Biochemist: The target is the gamma-glutamylcyclotransferase AIG2-like domain-containing protein from Clostridium, and the binder is a 63-residue miniprotein.

Target sequence: MSSKKYYIAYGSNLNLEQMKRRCPTAQVVGVSELVGYKLTFKGALTNAYATIEESTDCTVPVLIWELQPKDEKALDRYEGYPSFYFKEMHTVVVNKESIEAMVYIMNKKYKVGFPSADYFDVIRKGYNDNGLSIEYLEKSLIESSELVNTQGE

Starting binder sequence: GVEEIVNEVIEMKKEGAELWAIQKYISRVKKNLSKSELREALKKLSKSGSKKDIRLYRNMMGL

The predicted pose of the binder on its target:
């Protein structure tokens, strides 16, 4: 029980092909959602990366992974943990079971930005891989552009 | 050139292309245009597009 590690993916690690390369021993548990959060893009004005932020009445679709210890070490490197992303533990429901899972969240100091076409396409493929709503993903891109234009003038 | 890119983006939007497809197209073609040409394209697109779309295209063009 305590030796298993569950991980919540909401960005590029939804992409099954990419995750197979990054963490070949990781296993998909199932699709879920993280209530009270929304998907945003931050960290660089024109090459932003996915994160989540608290947002009342919002929900972000996610994929739950089961990790081996070496998978988490590899993810820590890819995510720039702990300086770029930090970790939180959240309770999620997957396959009608409540589990504790880790999620990477970008350091709060970073500002909104717009994602590159290639990065966004990786996430889009991950949405398709898992039957997640493309409409939700496109809303997040639109919100990113509105926030960037409002701040950039 | 500028007319071709403007017409293609308008056509893609009319045909209901998903935003990621438009973003990929703009990402490819902007490599062959100057910033001045991209601003001209954006100005032409603004004559027929919603303000929301124009903000998207500006960000996609890196302007």
């Amino acid at each position: 029980m305590s030796s298993k590690k569950y991980y919540i993916a909401y960005g590029s690690n939804l992409n099954l092909e990419q995750m197979k390369r990054r963490c070949p021993t990781a296993q998909v548990v199932g699709v879920s959602e993280l209530v009270g959060y929304k998907l945003t893009f931050k960290g660089a004005l024109t090459n932003a990366y996915a994160t989540i932020e608290e947002s009342t009445d919002c929900t972000v679709p996610v994929l739950i992974w089961e990790l081996q210890p070496k998978d988490e070490k590899a993810l820590d490197r890819y995510e720039g943990y702990p300086s770029f992303y930090f970790k939180e533990m959240h309770t999620v429901v997957v396959n009608k079971e409540s589990i504790e899972a880790m999620v990477y969240i970008m350091n709060k100091k970073y500002k909104v930005g717009f994602p590159s076409a290639d990065y966004f396409d990786v996430i889009r493929k991950g949405y398709n891989d898992n039957g997640l709503s493309i409409e939700y993903l496109e809303k997040s891109l639109i919100e990113s552009s509105e926030l960037v234009n409002t701040q950039g003038e | 050139g500028v007319e071709e890119i403007v017409n293609e983006v308008i056509e893609m939007k009319k045909e209901g292309a998903e935003l990621w497809a438009i973003q990929k197209y703009i990402s490819r073609v902007k490599k062959n245009l100057s910033k001045s040409e991209l601003r001209e394209a954006l100005k032409k697109l603004s004559k027929s597009g919603s303000k929301k779309d124009i903000r998207l295209y500006r960000n996609m063009m890196g302007l």

Every structure and every effect discussed here is computed; no binding has been measured.

The first mutant carries Trp20→Gln, in the binder's helix 2. What happens?

Structural biologist: The modelled interface deteriorates badly, so the starting design remains the current lead. Trp20 lies against the target's Phe120 and Arg124. With Gln20, the model no longer settles on a reliable placement of the binder. A likely reason is that glutamine is smaller and polar, and cannot replace the broad aromatic surface that covered Phe120.

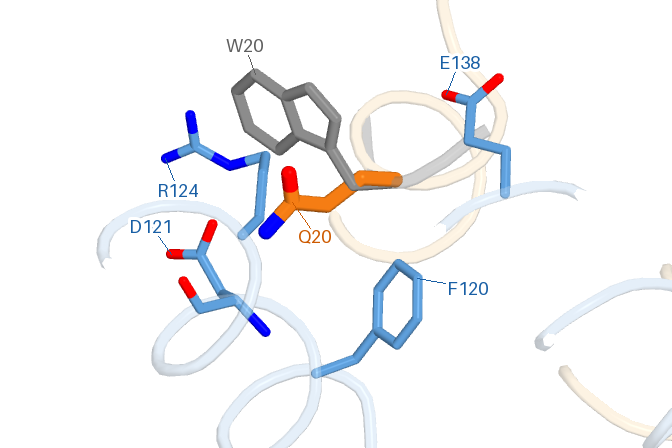
Trp20→Gln laid onto the earlier design's pose, with the old side chain in gray, the new one in orange and the target's Phe120, Asp121, Arg124 and Glu138 in blue. These views use one predicted model apiece and draw its polar contacts as dashes; only those that persist from model to model count as bonds in the text.

Biochemist: Met60→Val is in helix 4, where Met60 touches the target's Phe114. How does that mutant fare?

Structural biologist: Predicted affinity falls, though less drastically than with Gln20, and the current lead is unchanged. The binding pose becomes uncertain. Valine is still hydrophobic but shorter than methionine, so it probably covers less of Phe114.

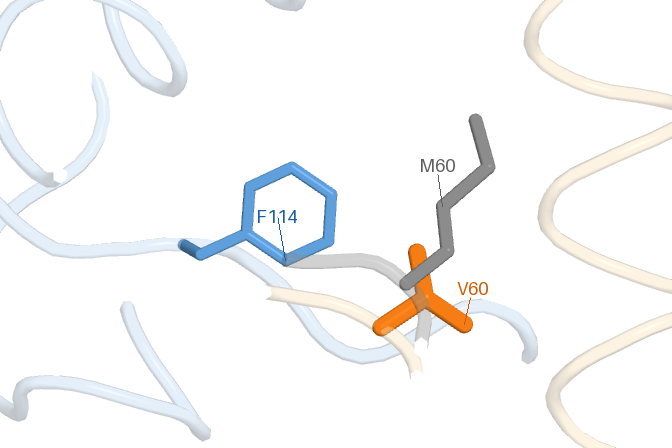
Close-up of Met60→Val beside the target's Phe114.

Biochemist: The next mutant has three mutations: Lys24→Arg and Ser27→Gly in helix 2, and Lys52→Asp in helix 4. What is the result?

Structural biologist: A large loss in predicted affinity, and the current lead stands. Lys24 forms salt bridges with the target's Asp118 and Asp121 and rests on Ala117, Ser27 makes only marginal contact with Ala117, and Lys52 lies against Ile142. None of these contacts can be relied on in the mutant's model. Arg24 keeps the positive charge while Asp52 reverses one, so the charge reversal is a plausible culprit, but the three mutations were never separated.

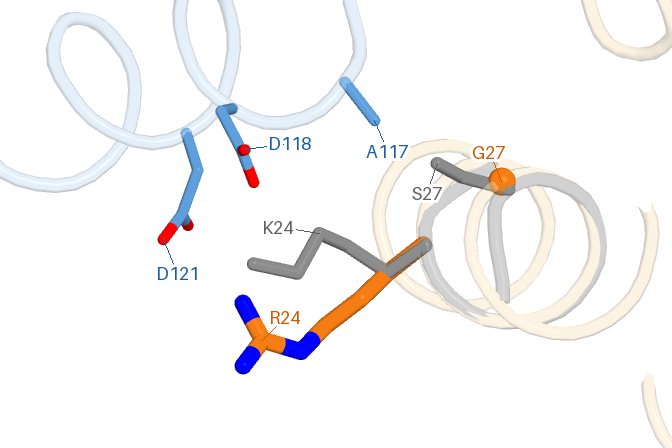
Close-up of Lys24→Arg and Ser27→Gly near the target's Ala117, Asp118 and Asp121.

Biochemist: Now Glu18→Asp, in the loop before helix 2, together with Lys24→Gln and Arg55→Lys. Does this mutant hold up?

Structural biologist: It is expected to reduce affinity severely, so nothing is carried forward. In the current lead, Glu18 sits near the target's Glu138, a pairing of like charges that Asp18 would not remove. Arg55, in helix 4, forms a salt bridge with Glu146 and touches Asn149, and Lys55 could in principle keep that charge pairing. Gln24 cannot form Lys24's salt bridges with Asp118 and Asp121, which may account for much of the loss, although the mutant doesn't isolate it.

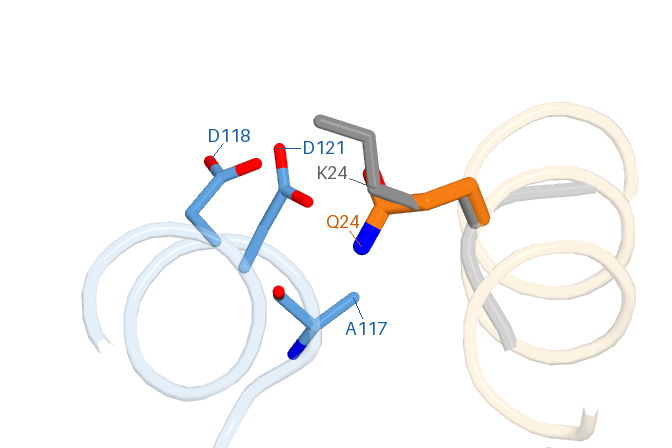
Lys24→Gln laid onto the earlier design's pose, with the target's Ala117, Asp118 and Asp121.

Biochemist: Leu19→His comes alone, at the start of helix 2. What does it do?

Structural biologist: The modelled interface deteriorates sharply, and the current lead keeps Leu19. That residue's backbone hydrogen-bonds to the target's Glu138, while its side chain contacts Glu138 and Ile142. No dependable pose remains with His19. Histidine is more polar than leucine, so it is probably a poor partner for Ile142.

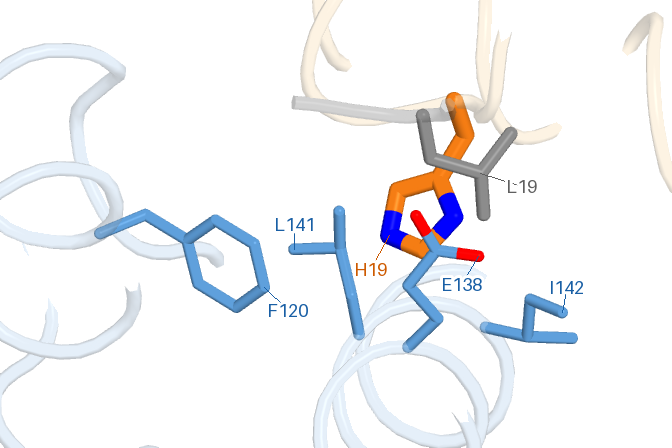
Leu19→His laid onto the earlier design's pose, with the target's Phe120, Glu138, Leu141 and Ile142.

Biochemist: And Leu19→Glu, combined with Arg55→Lys and Arg58→Lys in helix 4?

Structural biologist: Predicted affinity again drops heavily, leaving the current lead in place. Arg58 only grazes the target's Asn149, so it has little contact to lose, whereas Leu19 and Arg55 both have established partners. Glu19 would put a negative charge close to Glu138 and in place of a hydrophobic contact with Ile142. That is a reasonable explanation, but the two lysines came with it.

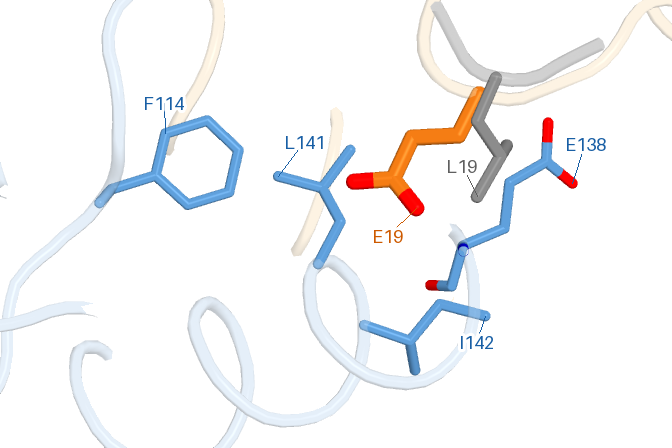
Leu19→Glu laid onto the earlier design's pose, with the target's Phe114, Glu138, Leu141 and Ile142.

Biochemist: Leu56→Asp is a single mutation in helix 4. Leu56 touches the target's Phe114, Leu141, Ile142 and Ser145. What changes?

Structural biologist: The mutant is predicted to bind far less well, and Leu56 stays in the current lead. The model loses its defined interface. Three of Leu56's four partners are hydrophobic, so a charged aspartate probably pays a high price there.

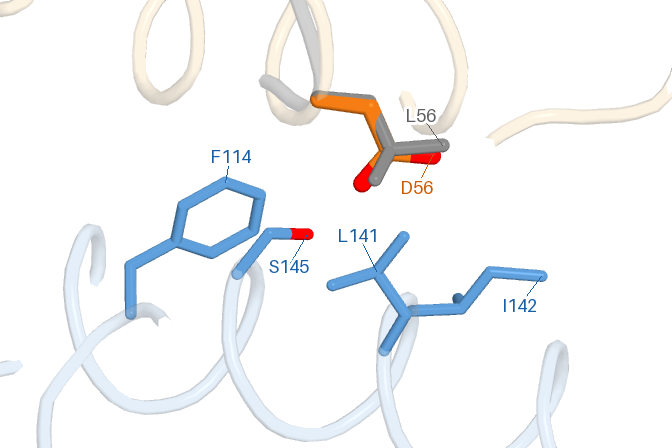
Leu56→Asp laid onto the earlier design's pose, with the target's Phe114, Leu141, Ile142 and Ser145.

Biochemist: Position 19 once more, with Leu19→Gln on its own. This side chain is polar but uncharged. Is that enough?

Structural biologist: No, the modelled interface deteriorates greatly, and the current lead doesn't change. As with His19, the pose can't be trusted. Since Gln19 carries no charge, polarity alone may be enough to spoil the contact with the target's Ile142.

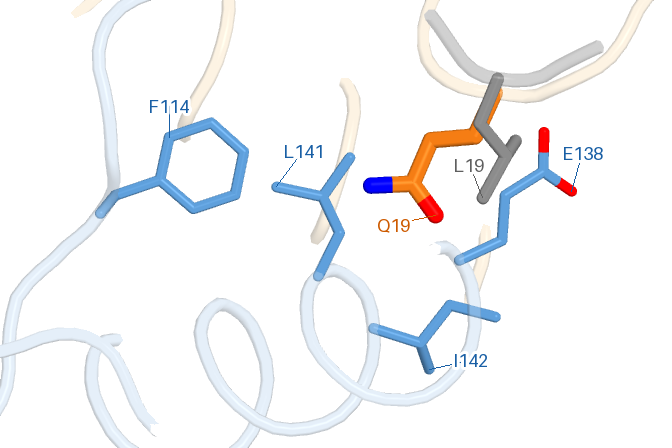
Leu19→Gln laid onto the earlier design's pose, with the target's Phe114, Glu138, Leu141 and Ile142.

Biochemist: Next, Gln23→Met in helix 2. The Gln23 side chain hydrogen-bonds to the backbone of the target's Pro115 and touches Ala117. Is that worth giving up?

Structural biologist: By the predictions, yes. The modelled interface improves, and Gln23→Met enters the current lead. Met23 gives up the hydrogen bond but touches Phe114, Ala117 and Phe120. A hydrophobic side chain probably suits that surface better than glutamine does. Nearby, Leu56 loses Leu141, while Asn59 and the backbone of Arg55 gain hydrogen bonds to Ser145.

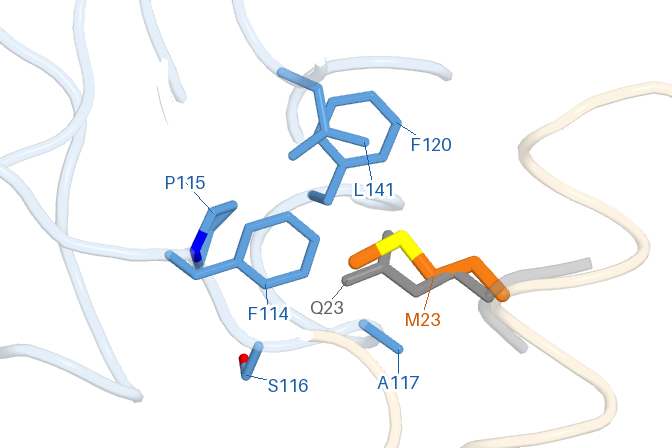
Close-up of Gln23→Met near the target's Phe114, Pro115, Ser116, Ala117, Phe120 and Leu141.

Biochemist: On that Met23 background, a mutant combines Glu11→Lys in helix 1, Ala21→Glu in helix 2 and Asn59→Val in helix 4. What is the effect?

Structural biologist: Predicted affinity rises, and all three mutations join Met23 in the current lead. Positions 11 and 21 have no lasting contact with the target before or after. Asn59 touched Phe114 and hydrogen-bonded to Ser145 and Asn149; Val59 instead lies against Phe114, Ser145 and Val148. Valine's hydrophobic fit to Phe114 and Val148 may help, but the gain belongs to the trio until the mutations are tested apart. Met23 also picks up Leu141, while Leu56 loses Ile142.

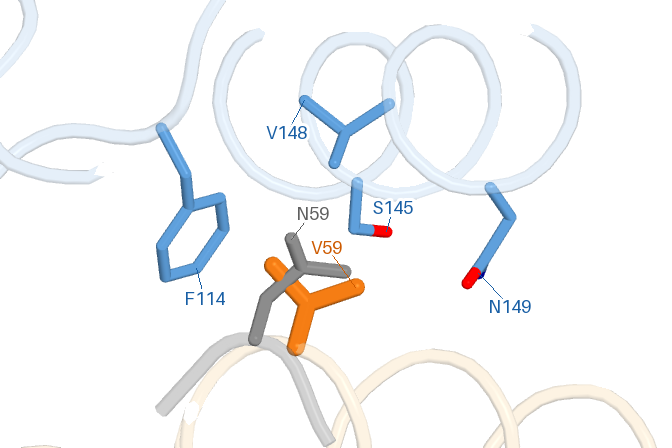
Close-up of Asn59→Val near the target's Phe114, Ser145, Val148 and Asn149.

Biochemist: What about Leu19→Ile, Met23→Gln and Met60→Ile together?

Structural biologist: This mutant is expected to reduce affinity strongly, so the current lead is kept. Ile19 still touches the target's Ile142 but loses both the backbone hydrogen bond and the contact with Glu138. Gln23 regains its bond to the Pro115 backbone, yet no longer reaches Phe120 or Leu141. Ile60 remains against Phe114. The smaller hydrophobic contact at position 23 is one likely contributor, not a proven cause.

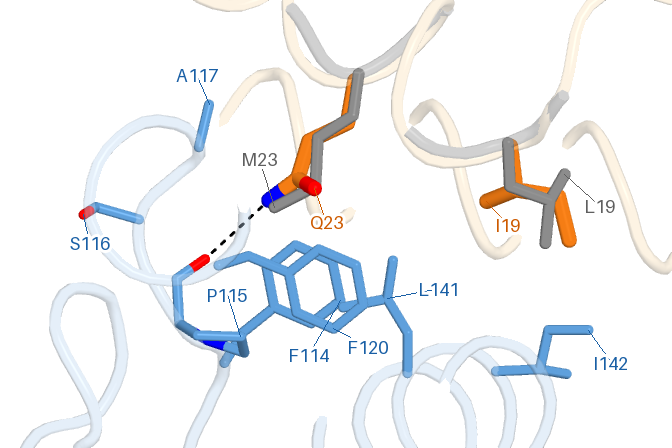
Close-up of Met23→Gln and Leu19→Ile near the target's Phe114, Pro115, Ser116, Ala117, Phe120, Leu141 and Ile142.

Biochemist: Then Glu18→Gln, Leu19→Ala and Met60→Phe. One mutation removes a charge, one shortens a side chain and one adds an aromatic ring. Where does that lead?

Structural biologist: Predicted affinity falls, and none of the three is adopted. Gln18 does relieve the like-charge pairing and now touches the target's Glu138. Ala19 keeps the same listed partners as Leu19, and Phe60 still meets Phe114. Elsewhere, Met23 loses Pro115, Leu56 loses Phe114, and Lys24 comes near the like-charged Arg124. Alanine's smaller hydrophobic surface could contribute, but the contacts don't settle which mutation matters.

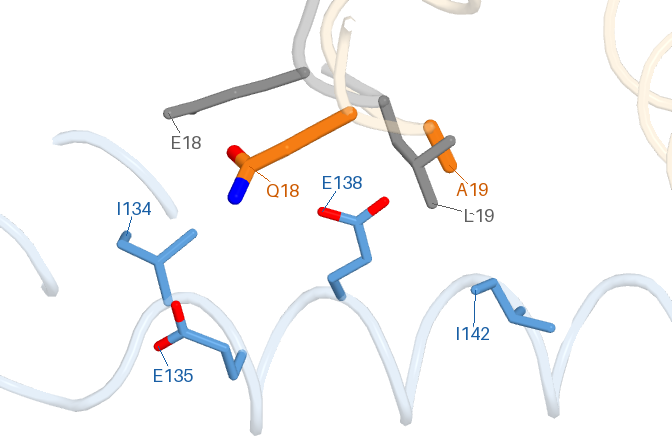
Close-up of Leu19→Ala and Glu18→Gln near the target's Ile134, Glu135, Glu138 and Ile142.

Biochemist: Gly49→Leu is in the loop before helix 4, away from the target. Does it register at all?

Structural biologist: It does: the modelled interface improves, and Leu49 is added to the current lead. Neither Gly49 nor Leu49 has a steady contact with the target, so the contacts don't explain the gain. An indirect effect through the binder's own structure is possible, but unproven.

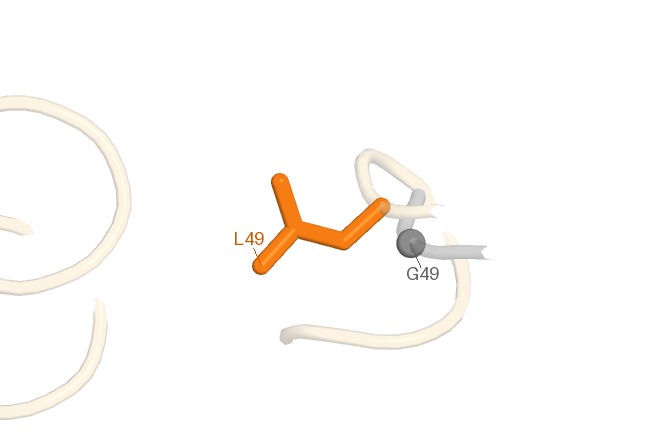
Close-up of Gly49→Leu, with no target residue near enough to be drawn.

Biochemist: Now Glu18→Lys, Trp20→Tyr and Met23→Glu, all in one mutant?

Structural biologist: A severe drop in predicted affinity, with the current lead unaffected. Lys18 would oppose the target's Glu138 with a favourable charge, and Tyr20 remains aromatic, yet the model finds no well-defined pose. Glu23 places a charge where Met23 met Phe114, Pro115, Ala117, Phe120 and Leu141, which is probably costly, though the mutations aren't separated.

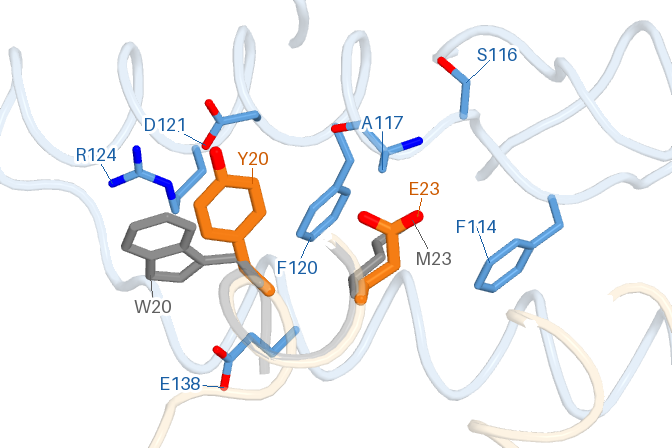
Met23→Glu and Trp20→Tyr laid onto the earlier design's pose, with the target's Phe114, Ser116, Ala117, Phe120, Asp121, Arg124 and Glu138.

Biochemist: The same three positions again, now with Glu18→Pro, Trp20→Met and Met23→Ile. Both helix mutations are hydrophobic. Does the binder keep its place?

Structural biologist: It shifts to a different pose, and predicted affinity falls, so the current lead holds. Met20 now contacts the target's Glu135, Glu138, Lys139 and Ile142, Ile23 meets Glu138 and Ile142, and Pro18 touches nothing consistently. Both side chains have left Phe120, and losing that hydrophobic contact may explain the decline. The trio can't be divided further.

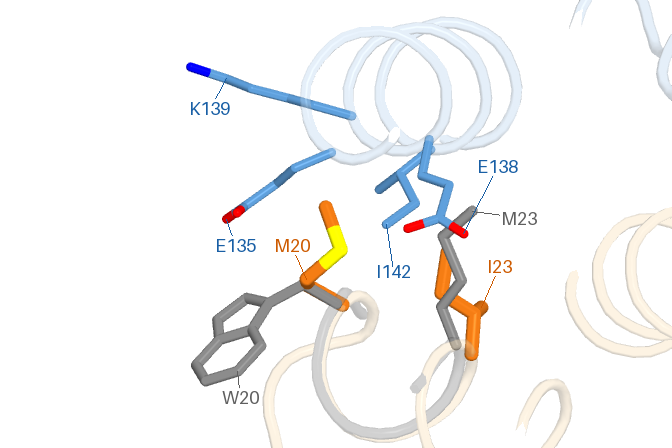
Close-up of Trp20→Met and Met23→Ile, with the old binder laid onto the new pose and the target's Glu135, Glu138, Lys139 and Ile142.

Biochemist: What does Ser48→Lys do, in helix 3?

Structural biologist: Predicted affinity stays about level, and the mutation is not carried forward. Position 48 has no steady contact with the target in either form, which fits the lack of a clear effect.

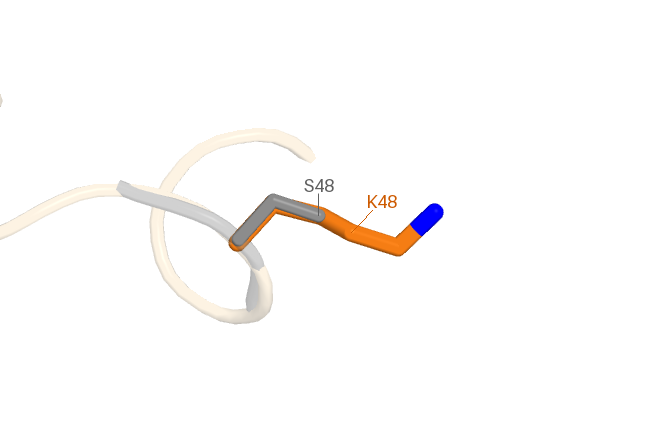
Close-up of Ser48→Lys, with no target residue near enough to be drawn.

Biochemist: Next are Leu19→Ala, Met23→Tyr and, in helix 4, Asp53→Glu. Can tyrosine stand in for Met23?

Structural biologist: Not in this combination: the modelled interface deteriorates, and the current lead remains. Tyr23 hydrogen-bonds to the backbones of the target's Pro115 and Ala117, but loses Phe120 and Leu141. Ala19 keeps its backbone bond to Glu138, while its side chain no longer contacts Leu141 or Ile142. Position 53 is not in contact with the target. Lost hydrophobic contact at 19 and 23 is the likeliest reason, with the two shares unknown.

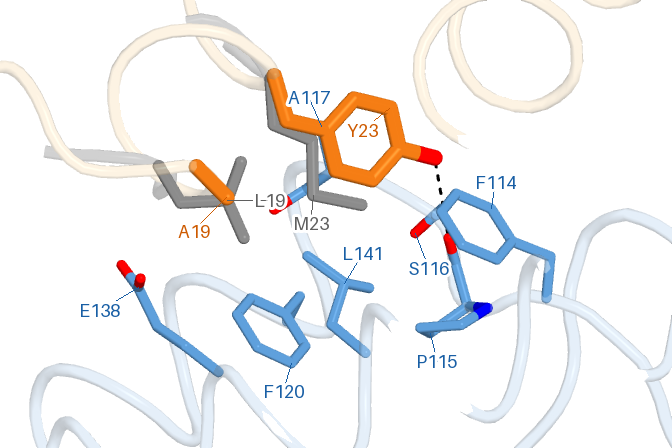
Close-up of Met23→Tyr and Leu19→Ala near the target's Phe114, Pro115, Ser116, Ala117, Phe120, Glu138 and Leu141.

Biochemist: Glu18→Asp, Leu19→Phe and Leu56→Asp come together next. Leu56→Asp has already been seen alone. Does its company matter?

Structural biologist: It seems to, because predicted affinity is essentially unchanged, although the current lead is still preferred. Phe19 loses the backbone bond to the target's Glu138 but reaches Phe114, Leu141, Ile142 and Ser145. Asp56 hydrogen-bonds to Ser145, and Asp18 still sits near Glu138. Phe19's larger hydrophobic surface may compensate for the missing leucine at 56.

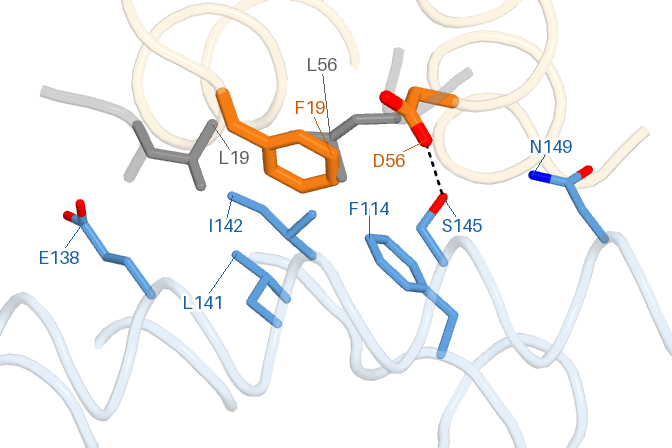
Close-up of Leu19→Phe and Leu56→Asp near the target's Phe114, Glu138, Leu141, Ile142, Ser145 and Asn149.

Biochemist: And Glu3→Asp, in helix 1?

Structural biologist: No real change in predicted affinity, so Glu3 stays. Neither residue has a steady contact with the target, and the negative charge is retained.

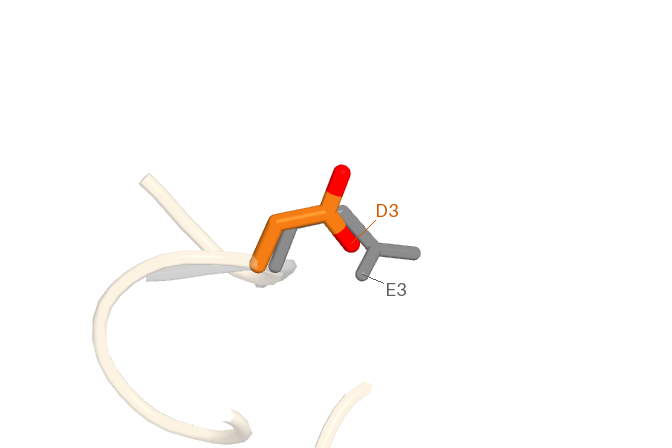
Close-up of Glu3→Asp, with no target residue near enough to be drawn.

Biochemist: Which design stands at the end, and how does it compare with the start?

Structural biologist: The last lead, carrying Glu11→Lys, Ala21→Glu, Gln23→Met, Gly49→Leu and Asn59→Val. Its predicted affinity is far above the starting design's, and its modelled pose is well defined.

Final binder sequence: GVEEIVNEVIKMKKEGAELWEIMKYISRVKKNLSKSELREALKKLSKSLSKKDIRLYRVMMGL

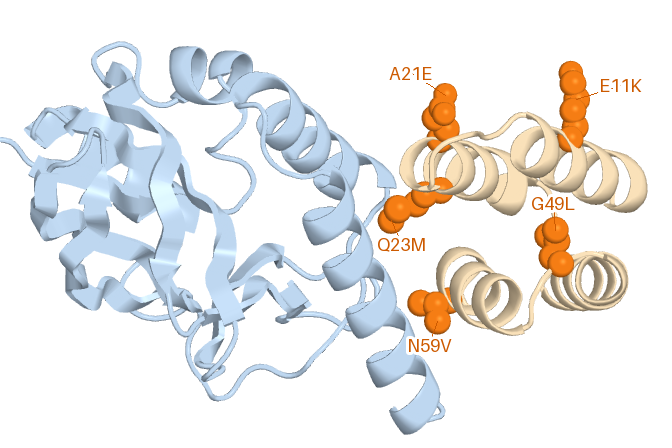
The whole final complex, with the target in pale blue, the binder in pale orange and the side chains that differ from the start as orange spheres.

Biochemist: What, then, does this target want from a binder?

Structural biologist: The predictions favor a hydrophobic face on helices 2 and 4, set against the target's Phe114, Ala117, Phe120, Leu141 and Ile142. Position 19 needs a hydrophobic side chain: histidine and glutamine each fail alone, while phenylalanine is tolerated in combination. Position 20 favors tryptophan over glutamine; tyrosine and methionine appear only in weaker combinations. At 23, methionine beats glutamine directly, and no combination replacing it does better.

On helix 4, leucine suits position 56, where aspartate alone is very damaging but is tolerated alongside Phe19 and Asp18. Methionine at 60 is preferred to valine, with isoleucine and phenylalanine unresolved. Valine at 59 looks suitable, though it arrived with two other mutations.

Around this face, Lys24 pairs with the target's Asp121 and Arg55 with Glu146. Keeping both is prudent, although their replacements were tried only in combinations. What to avoid is polar or charged side chains against the hydrophobic patch, and probably added negative charge near Glu138. Leu49 is a reminder that a residue away from the interface can also matter in the predictions, for reasons the contacts don't reveal.